Q: What surface of the target does this nanobody cover? The target is the ribosomal silencing factor RsfS from Nitrospirales.

Target sequence: MNPRSKALEAAQAAIETKARDIVIFEVGELTTIADYMVICSAQSHRQVQAVMRHVENRLKNLKTLPQSIEGTEAAVWILMDYGDIMVHIFTNDIREYYGLDSVWGDAPSQVFENEPSTMAAGRTMG

Starting nanobody sequence: QVQLVESGGGLVQAGGSLRLSCAASGSISSMALMGWYRQAPGKQRELVAVILYGETTRYADSVEGRSTISSDNAKNTVYLQLSSLKPEDTAVYYCNAVDLSRGGPGKPGEYWGQGTQVTVSS

In silico complex, binder last:
């Protein structure tokens, strides 16, 4: 599965587990670390772990395994390293504190909305 | 266990430069994030600069264009070069490291140095 498809599947898994502020940065021209960074937030350490598990399971069902998963014990910042993509899952306060989104502010990005209310429907950012 | 030791602080005239060093007792290549924070008297600790996986950097607005963070894995050391120093840069500067393999932010995966004083005189 190509890196862009991996990033999209990870973002979809984050949506399904109610993660917020889900962003994919296309970073391959800016860093040697990865081609894509997937960043999202959750409200608690347990939700961070749930997002991580769902991302792992979704990609595993597509025959894609991580090289490593780090930060799972405290679960305020989990990094899932797939080589060509990196998935960062934060609690809201830790994401704000480190401000990693601004690191890749010059990269093309795609935002995925998780609905802030049960009444919201079908939006994508272009 | 990782221990972080800062050095390079001191008294400098406004417009001058300093290079702060943070030596780690363990390998810094295992640290997801390393950085520098500062605390002026009566103020909260604030970010100065961070480096993600030894490559990608972020700076506070107050020091952008006047500072450079870098790492040297061979020496297990992270540097903060400060230039065009102003009296408002006077603070204790702290090195910080986050090791996600040991739990990440907070204990046990986060480490702080003891701090080094930077004083900028007019």
């Amino acid at each position: 599965m190509n890196p862009r498809s991996k990033a999209l599947e990870a973002a979809q898994a984050a949506i399904e587990t109610k993660a917020r502020d889900i962003v994919i940065f296309e970073v391959g021209e800016l860093t040697t670390i990865a081609d894509y960074m997937v960043i999202c937030s959750a409200q608690s350490h347990r939700q961070v772990q749930a997002v991580m598990r769902h991302v792992e399971n979704r990609l595993k069902n597509l025959k894609t395994l991580p090289q490593s998963i780090e930060g799972t014990e405290a679960a305020v910042w989990i990094l899932m390293d797939y080589g060509d993509i990196m998935v960062h899952i934060f609690t809201n306060d830790i994401r704000e504190y480190y401000g990693l989104d601004s690191v890749w502010g010059d990269a093309p990005s795609q935002v995925f909305e998780n609905e802030p209310s049960t009444m919201a429907a079908g939006r994508t950012m272009g | 266990q990782v221990q972080l030791v800062e050095s390079g602080g001191g008294l400098v005239q406004a417009g001058g430069s300093l290079r702060l060093s943070c030596a780690a007792s363990g390998s810094i290549s295992s640290m997801a994030l390393m950085g520098w924070y500062r605390q002026a008297p009566g103020k909260q600790r604030e970010l100065v600069a961070v480096i993600l996986y030894g490559e990608t950097t972020r700076y506070a607005d107050s020091v952008e264009g006047r500072s450079t963070i870098s790492s040297d894995n061979a020496k297990n050391t992270v540097y903060l070069q400060l230039s065009s120093l102003k009296p408002e840069d006077t603070a204790v500067y702290y090195c910080n490291a986050v090791d996600l393999s040991r739990g990440g932010p907070g204990k046990p995966g986060e480490y702080w140095g003891q701090g080094t004083q930077v004083t900028v005189s007019s």

A: It covers a largely hydrophobic patch, including target W77 and L79 on a strand, Y97 and Y98 on a helix, and loop residues such as I33 and V103. Numbering is sequential along each chain rather than by an antibody scheme. All structures and outcomes here are computed predictions, plausible but unverified by measurement.

Q: What consequence does V98H have for binding?

A: Predicted binding becomes weaker. Binder V98, in CDR3, rests against target W77 and Y98, and the histidine mutant has no reliable pose. A larger, more polar ring probably suits that aromatic spot poorly.

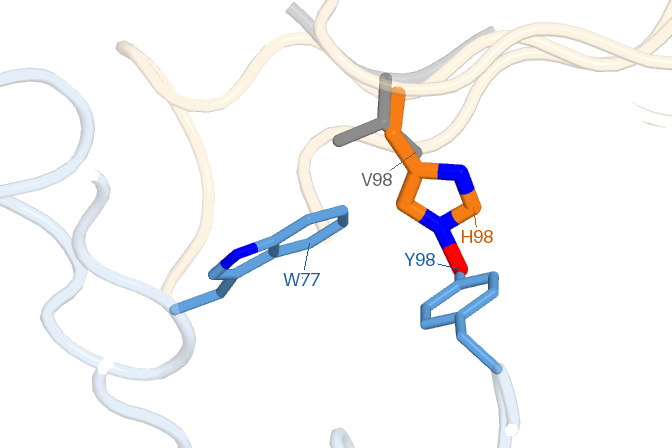
V98H beside target W77 and Y98, with the old side chain gray, the new one orange and target residues blue. Here and below, any dashes link polar atoms that lie close in one sampled model; the text goes by what most predictions agree on, which may be fewer bonds.

Q: Is the L100Y mutant predicted to bind more strongly?

A: No, it appears to bind more weakly. Binder L100, in CDR3, lies against target E70, W77 and L79 and makes a backbone hydrogen bond with G71. With tyrosine the binder cannot be placed confidently, perhaps because the ring is too bulky.

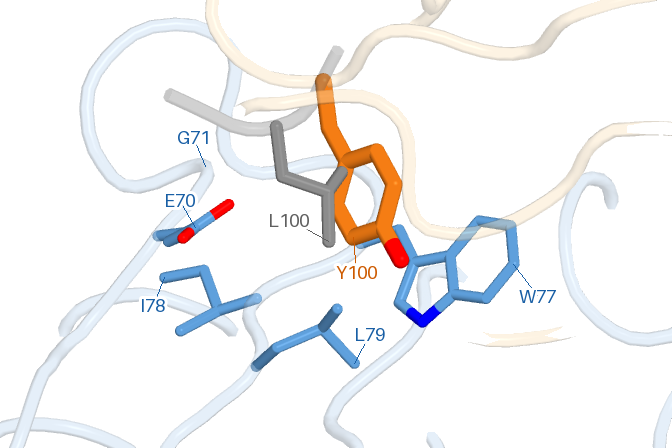
L100Y with target E70, G71, W77 and L79.

Q: Is V98F bad news for binding?

A: Yes, it is predicted to be bad news. Valine's fit against target W77 and Y98 gives way to an uncertain pose. Since nonpolar phenylalanine loses out as histidine does, size or shape seems a likelier problem than polarity alone.

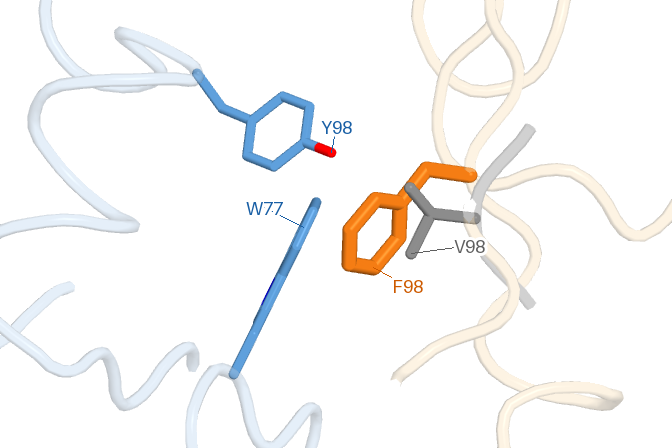
V98F with target W77 and Y98.

Q: What does G54S do to binding?

A: Predicted binding is essentially unchanged. Neither residue at this CDR2 position keeps hold of the target. Elsewhere, binder T56 trades contact with target V103 for a hydrogen bond to target T31, and binder E110 bonds to target Y98, without net benefit.

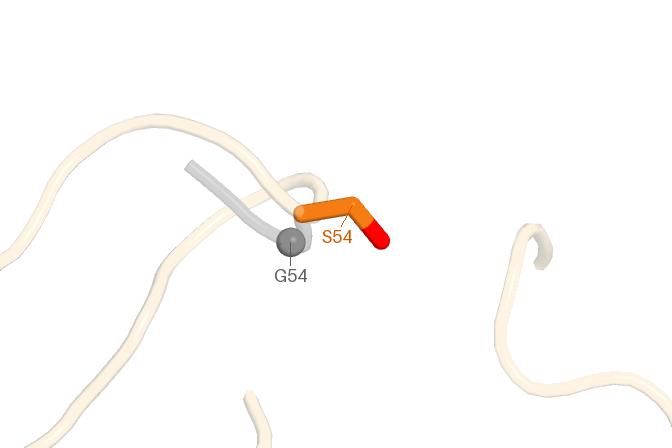
G54S, with no target residue close enough to draw.

Q: Is L33E expected to strengthen binding?

A: No, it is expected to weaken it. Binder L33, in CDR1, leans on target W77 and Y98, while the mutant finds no dependable pose. Burying a charge against those rings is probably costly.

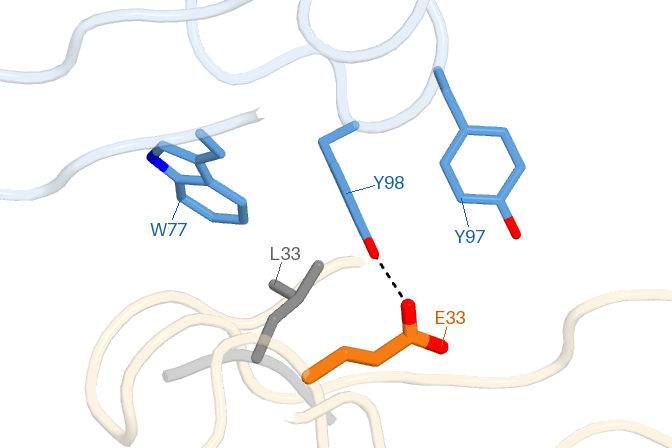
L33E with target W77, Y97 and Y98.

Q: Is Y53L bad news for the binder?

A: No, the prediction is good news, and this mutant becomes the parent sequence for the next edit. In CDR2, leucine keeps tyrosine's contacts with target I33 and L79 and adds M86. A smaller, wholly nonpolar side chain may nestle better among these hydrophobic residues.

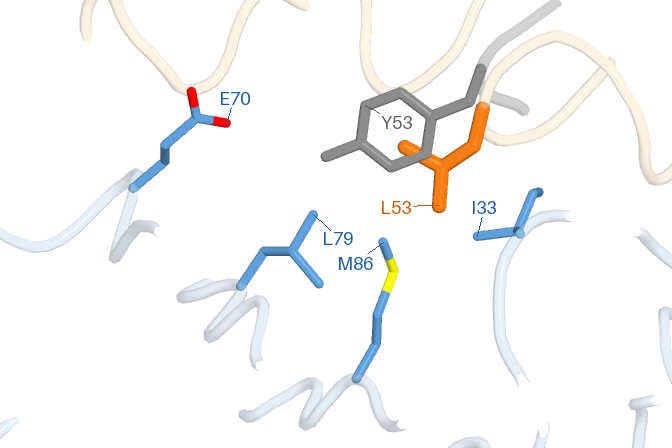
Y53L with target I33, E70, L79 and M86.

Q: What consequence does S101G have?

A: Predicted binding becomes much weaker. Binder S101, in CDR3, only grazes target E70, yet the mutant has no reliable pose. That contact hardly explains the loss; glycine may make the loop too flexible.

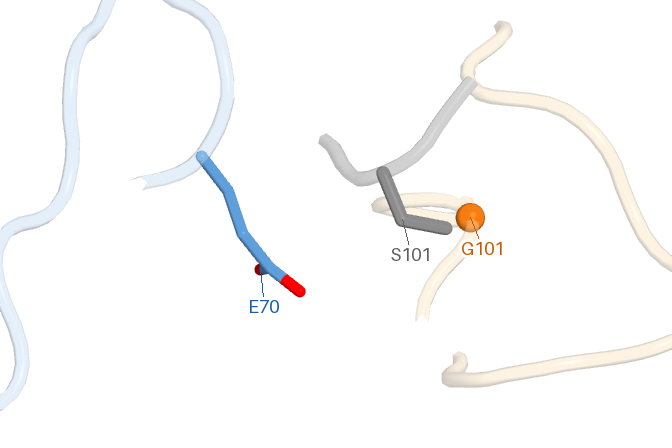
S101G laid onto the earlier design's pose, with target E70.

Q: Is the L52Y mutant predicted to bind more strongly?

A: No, it appears to bind more weakly. In the parent sequence, L52 of CDR2 sits against target W77, L100 and W104. Tyrosine keeps only target L100, suggesting that its ring fits this hydrophobic site less well.

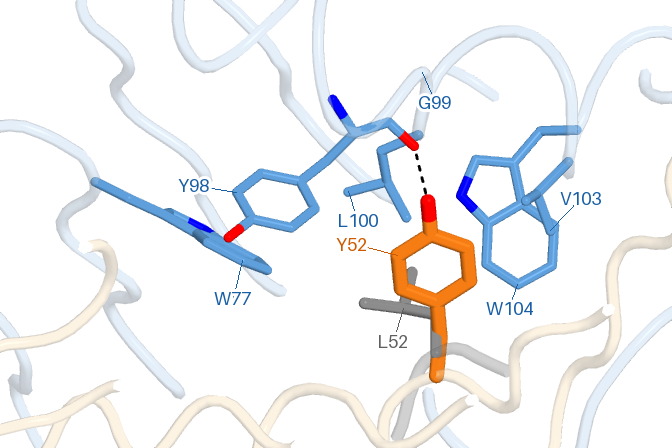
L52Y with target W77, L100, V103 and W104.

Q: Is L100V bad news for binding?

A: It is predicted to be neither good nor bad, so leucine stays. Valine still meets target E70, W77 and L79, and touches G71 without the backbone hydrogen bond. The pose shifts, with binder P105 losing its contacts and binder G106 gaining a backbone bond to target A74, so the changes may offset each other.

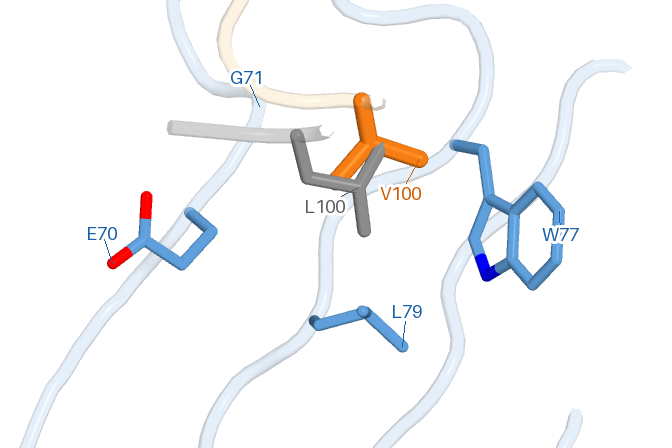
L100V with target E70, G71, W77 and L79.

Q: How does T57F affect binding?

A: Modelled binding becomes much weaker. Either residue at this CDR2 position only brushes target V103, but binder L52 loses target W104 and binder L53 loses target M86. The ring may disturb the loop and so do its harm indirectly.

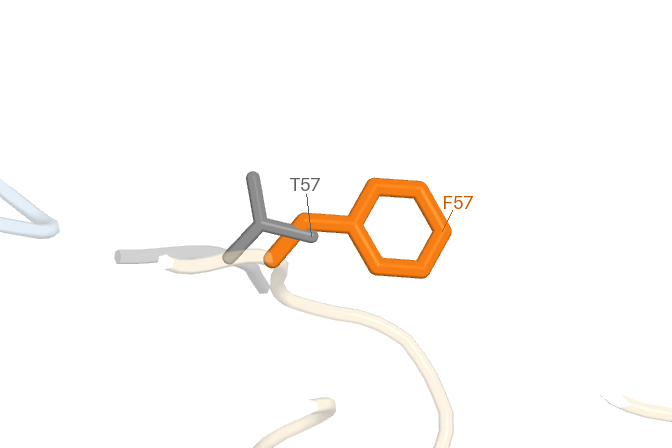
T57F, with no target residue near enough to show.

Q: Is L52W predicted to give stronger binding?

A: No, binding appears weaker. Tryptophan keeps target W77, L100 and W104 and also reaches L79 and H88, but binder A32 loses target W77. Taken with tyrosine, this suggests that large aromatics fit worse than leucine here, even when they reach farther.

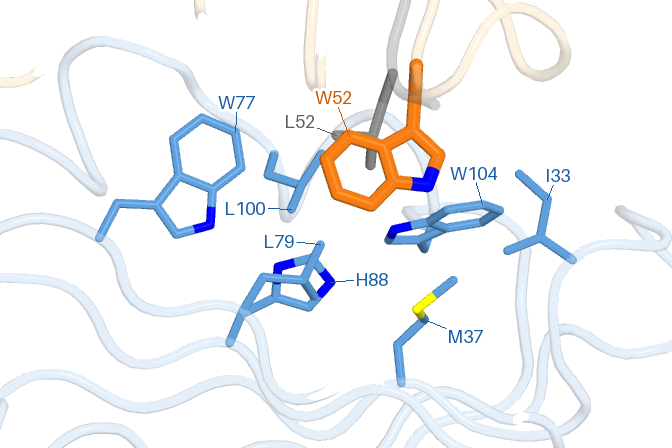
L52W with target W77, L79, H88, L100 and W104.

Q: Is R58T bad news for the binder?

A: Yes, very bad news in the prediction. Binder R58, in CDR2, hydrogen-bonds to target S102 and the G99 backbone and lies against V103. Threonine, probably too short, makes no lasting contact. The pose moves, with binder A32 and L52 losing target W77 and binder L33 losing target Y98.

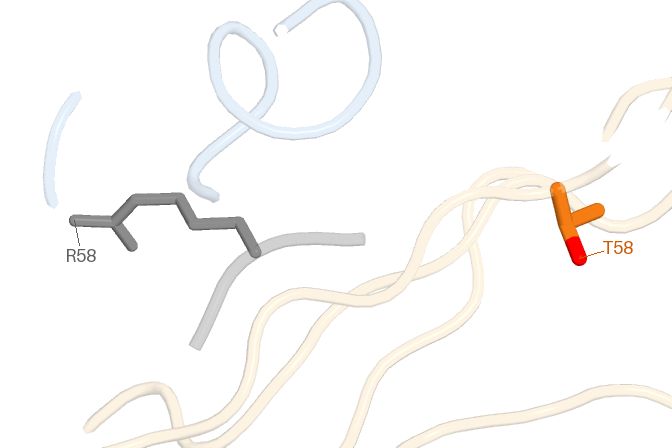
R58T, with the old binder laid onto the new pose.

Q: What consequence does S101Y have for binding?

A: Predicted binding becomes much weaker. Tyrosine presses on target E70, which serine only skims, and binder E110 gains a hydrogen bond to target Y98. These contacts don't explain the drop. With glycine also faring badly, serine may support the shape of CDR3.

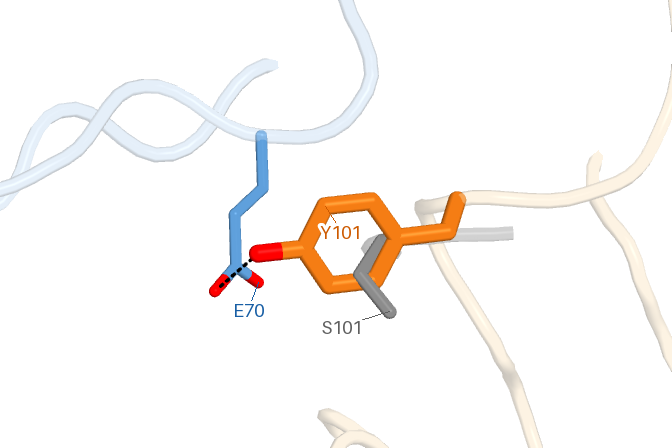
S101Y with target E70.

Q: Is the G104T mutant predicted to bind more strongly?

A: Yes, it appears to, and G104T joins Y53L in the parent sequence. Glycine has no stable contact and threonine only grazes target E73 and A74, so the benefit may come from rearranging CDR3. Binder P105 leaves target V76, W77 and I94, while binder P108 settles on target V76. Binder G106 gains a backbone hydrogen bond with target A74, and binder E110 bonds to target Y98.

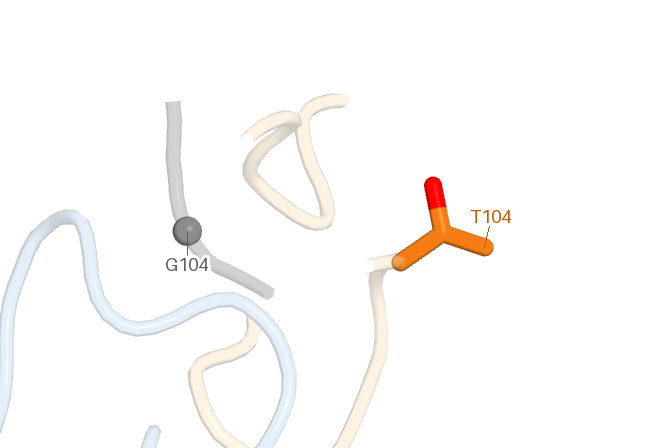
G104T, with the old binder laid onto the new pose.

Q: Is T56F bad news for binding?

A: No, it is predicted to be good news, and the edit enters the parent sequence. Binder T56, in CDR2, touches target V103 and W104, whereas phenylalanine spans V27, T31, I33, M37 and W104. Covering this mostly nonpolar patch seems to outweigh losing binder E55's hydrogen bonds to target T32 and binder L53's contact with target M86.

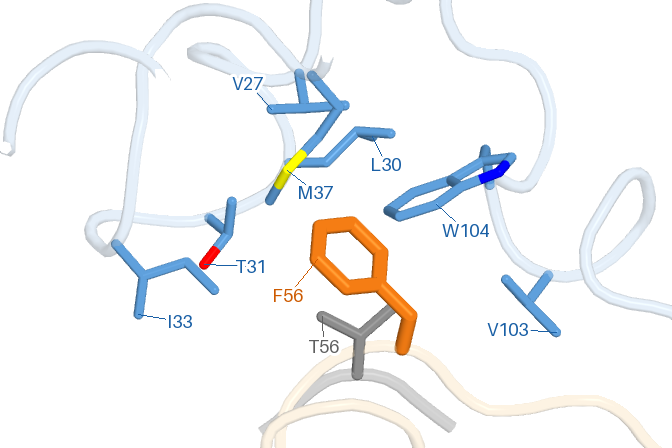
T56F with target V27, T31, I33, M37 and W104.

Q: What does G106M do to binding?

A: Computed binding is about the same, so glycine stays. The backbone hydrogen bond from this CDR3 position to target A74 survives, and methionine adds contact with target H45. Binder F56 loses target I33, which may cancel any gain.

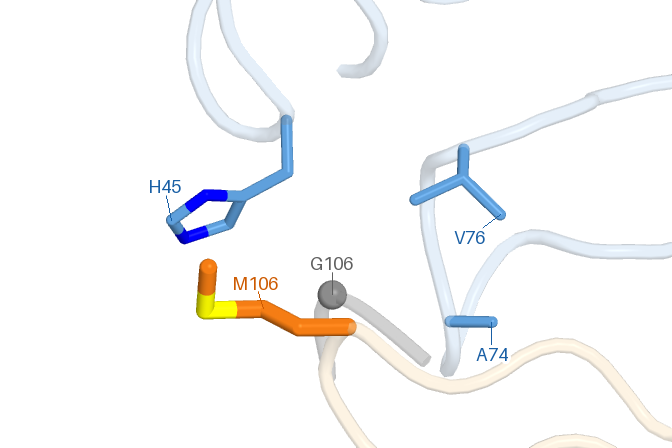
G106M with target H45, A74 and V76.

Q: Is the K107Y mutant predicted to bind more strongly?

A: No, it appears comparable, and the parent sequence stands. Both side chains at this CDR3 position only skim target A74 and V76, which may be why the swap matters little, although binder L52 loses target V103.

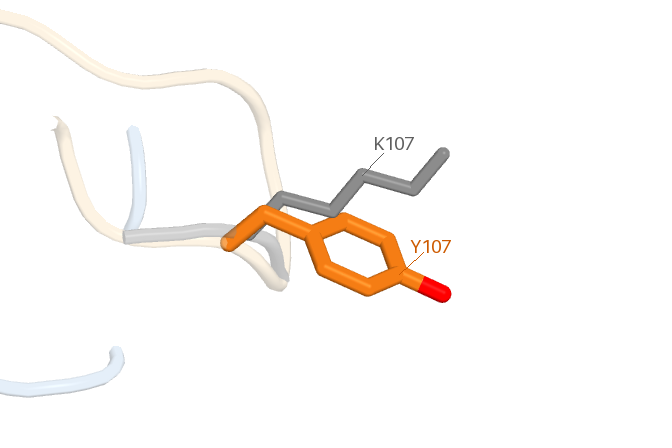
K107Y, with no target residue close enough to draw.

Q: Which design ranks best overall?

A: The one carrying Y53L, G104T and T56F. It is predicted to bind far better than the start, with a confidently modelled interface.

Final sequence: QVQLVESGGGLVQAGGSLRLSCAASGSISSMALMGWYRQAPGKQRELVAVILLGEFTRYADSVEGRSTISSDNAKNTVYLQLSSLKPEDTAVYYCNAVDLSRGTPGKPGEYWGQGTQVTVSS

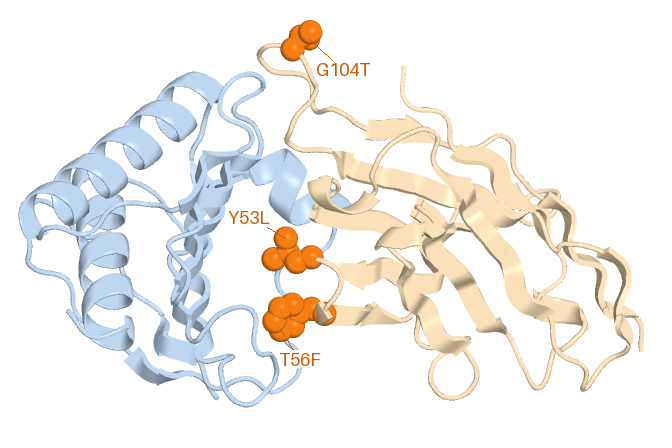
The whole final complex, with the target pale blue, the binder pale orange and the side chains changed by Y53L, T56F and G104T as orange spheres.

Q: What does this target want from a binder?

A: The predictions favor modestly sized aliphatic side chains around target W77, supplied by binder L33, L52, V98 and L100, with valine also tolerated at 100. They prefer leucine to tyrosine at binder 53, and phenylalanine to threonine at 56, where the ring reaches target V27 and M37. Hydrogen bonds complete the interface, from the long side chain of binder R58, from E55 and E110, and from the CDR3 backbone. They also favor binder T57, S101 and T104, small polar residues that hardly meet the target and may shape the loops.

In the binder, the predictions argue against the rings tried at 52, 57, 98, 100 and 101, a negative charge at 33, glycine at 101 and shortening R58 to threonine. Added contact alone is a poor guide, since a side chain seems to help only when it suits both the target surface and its own loop.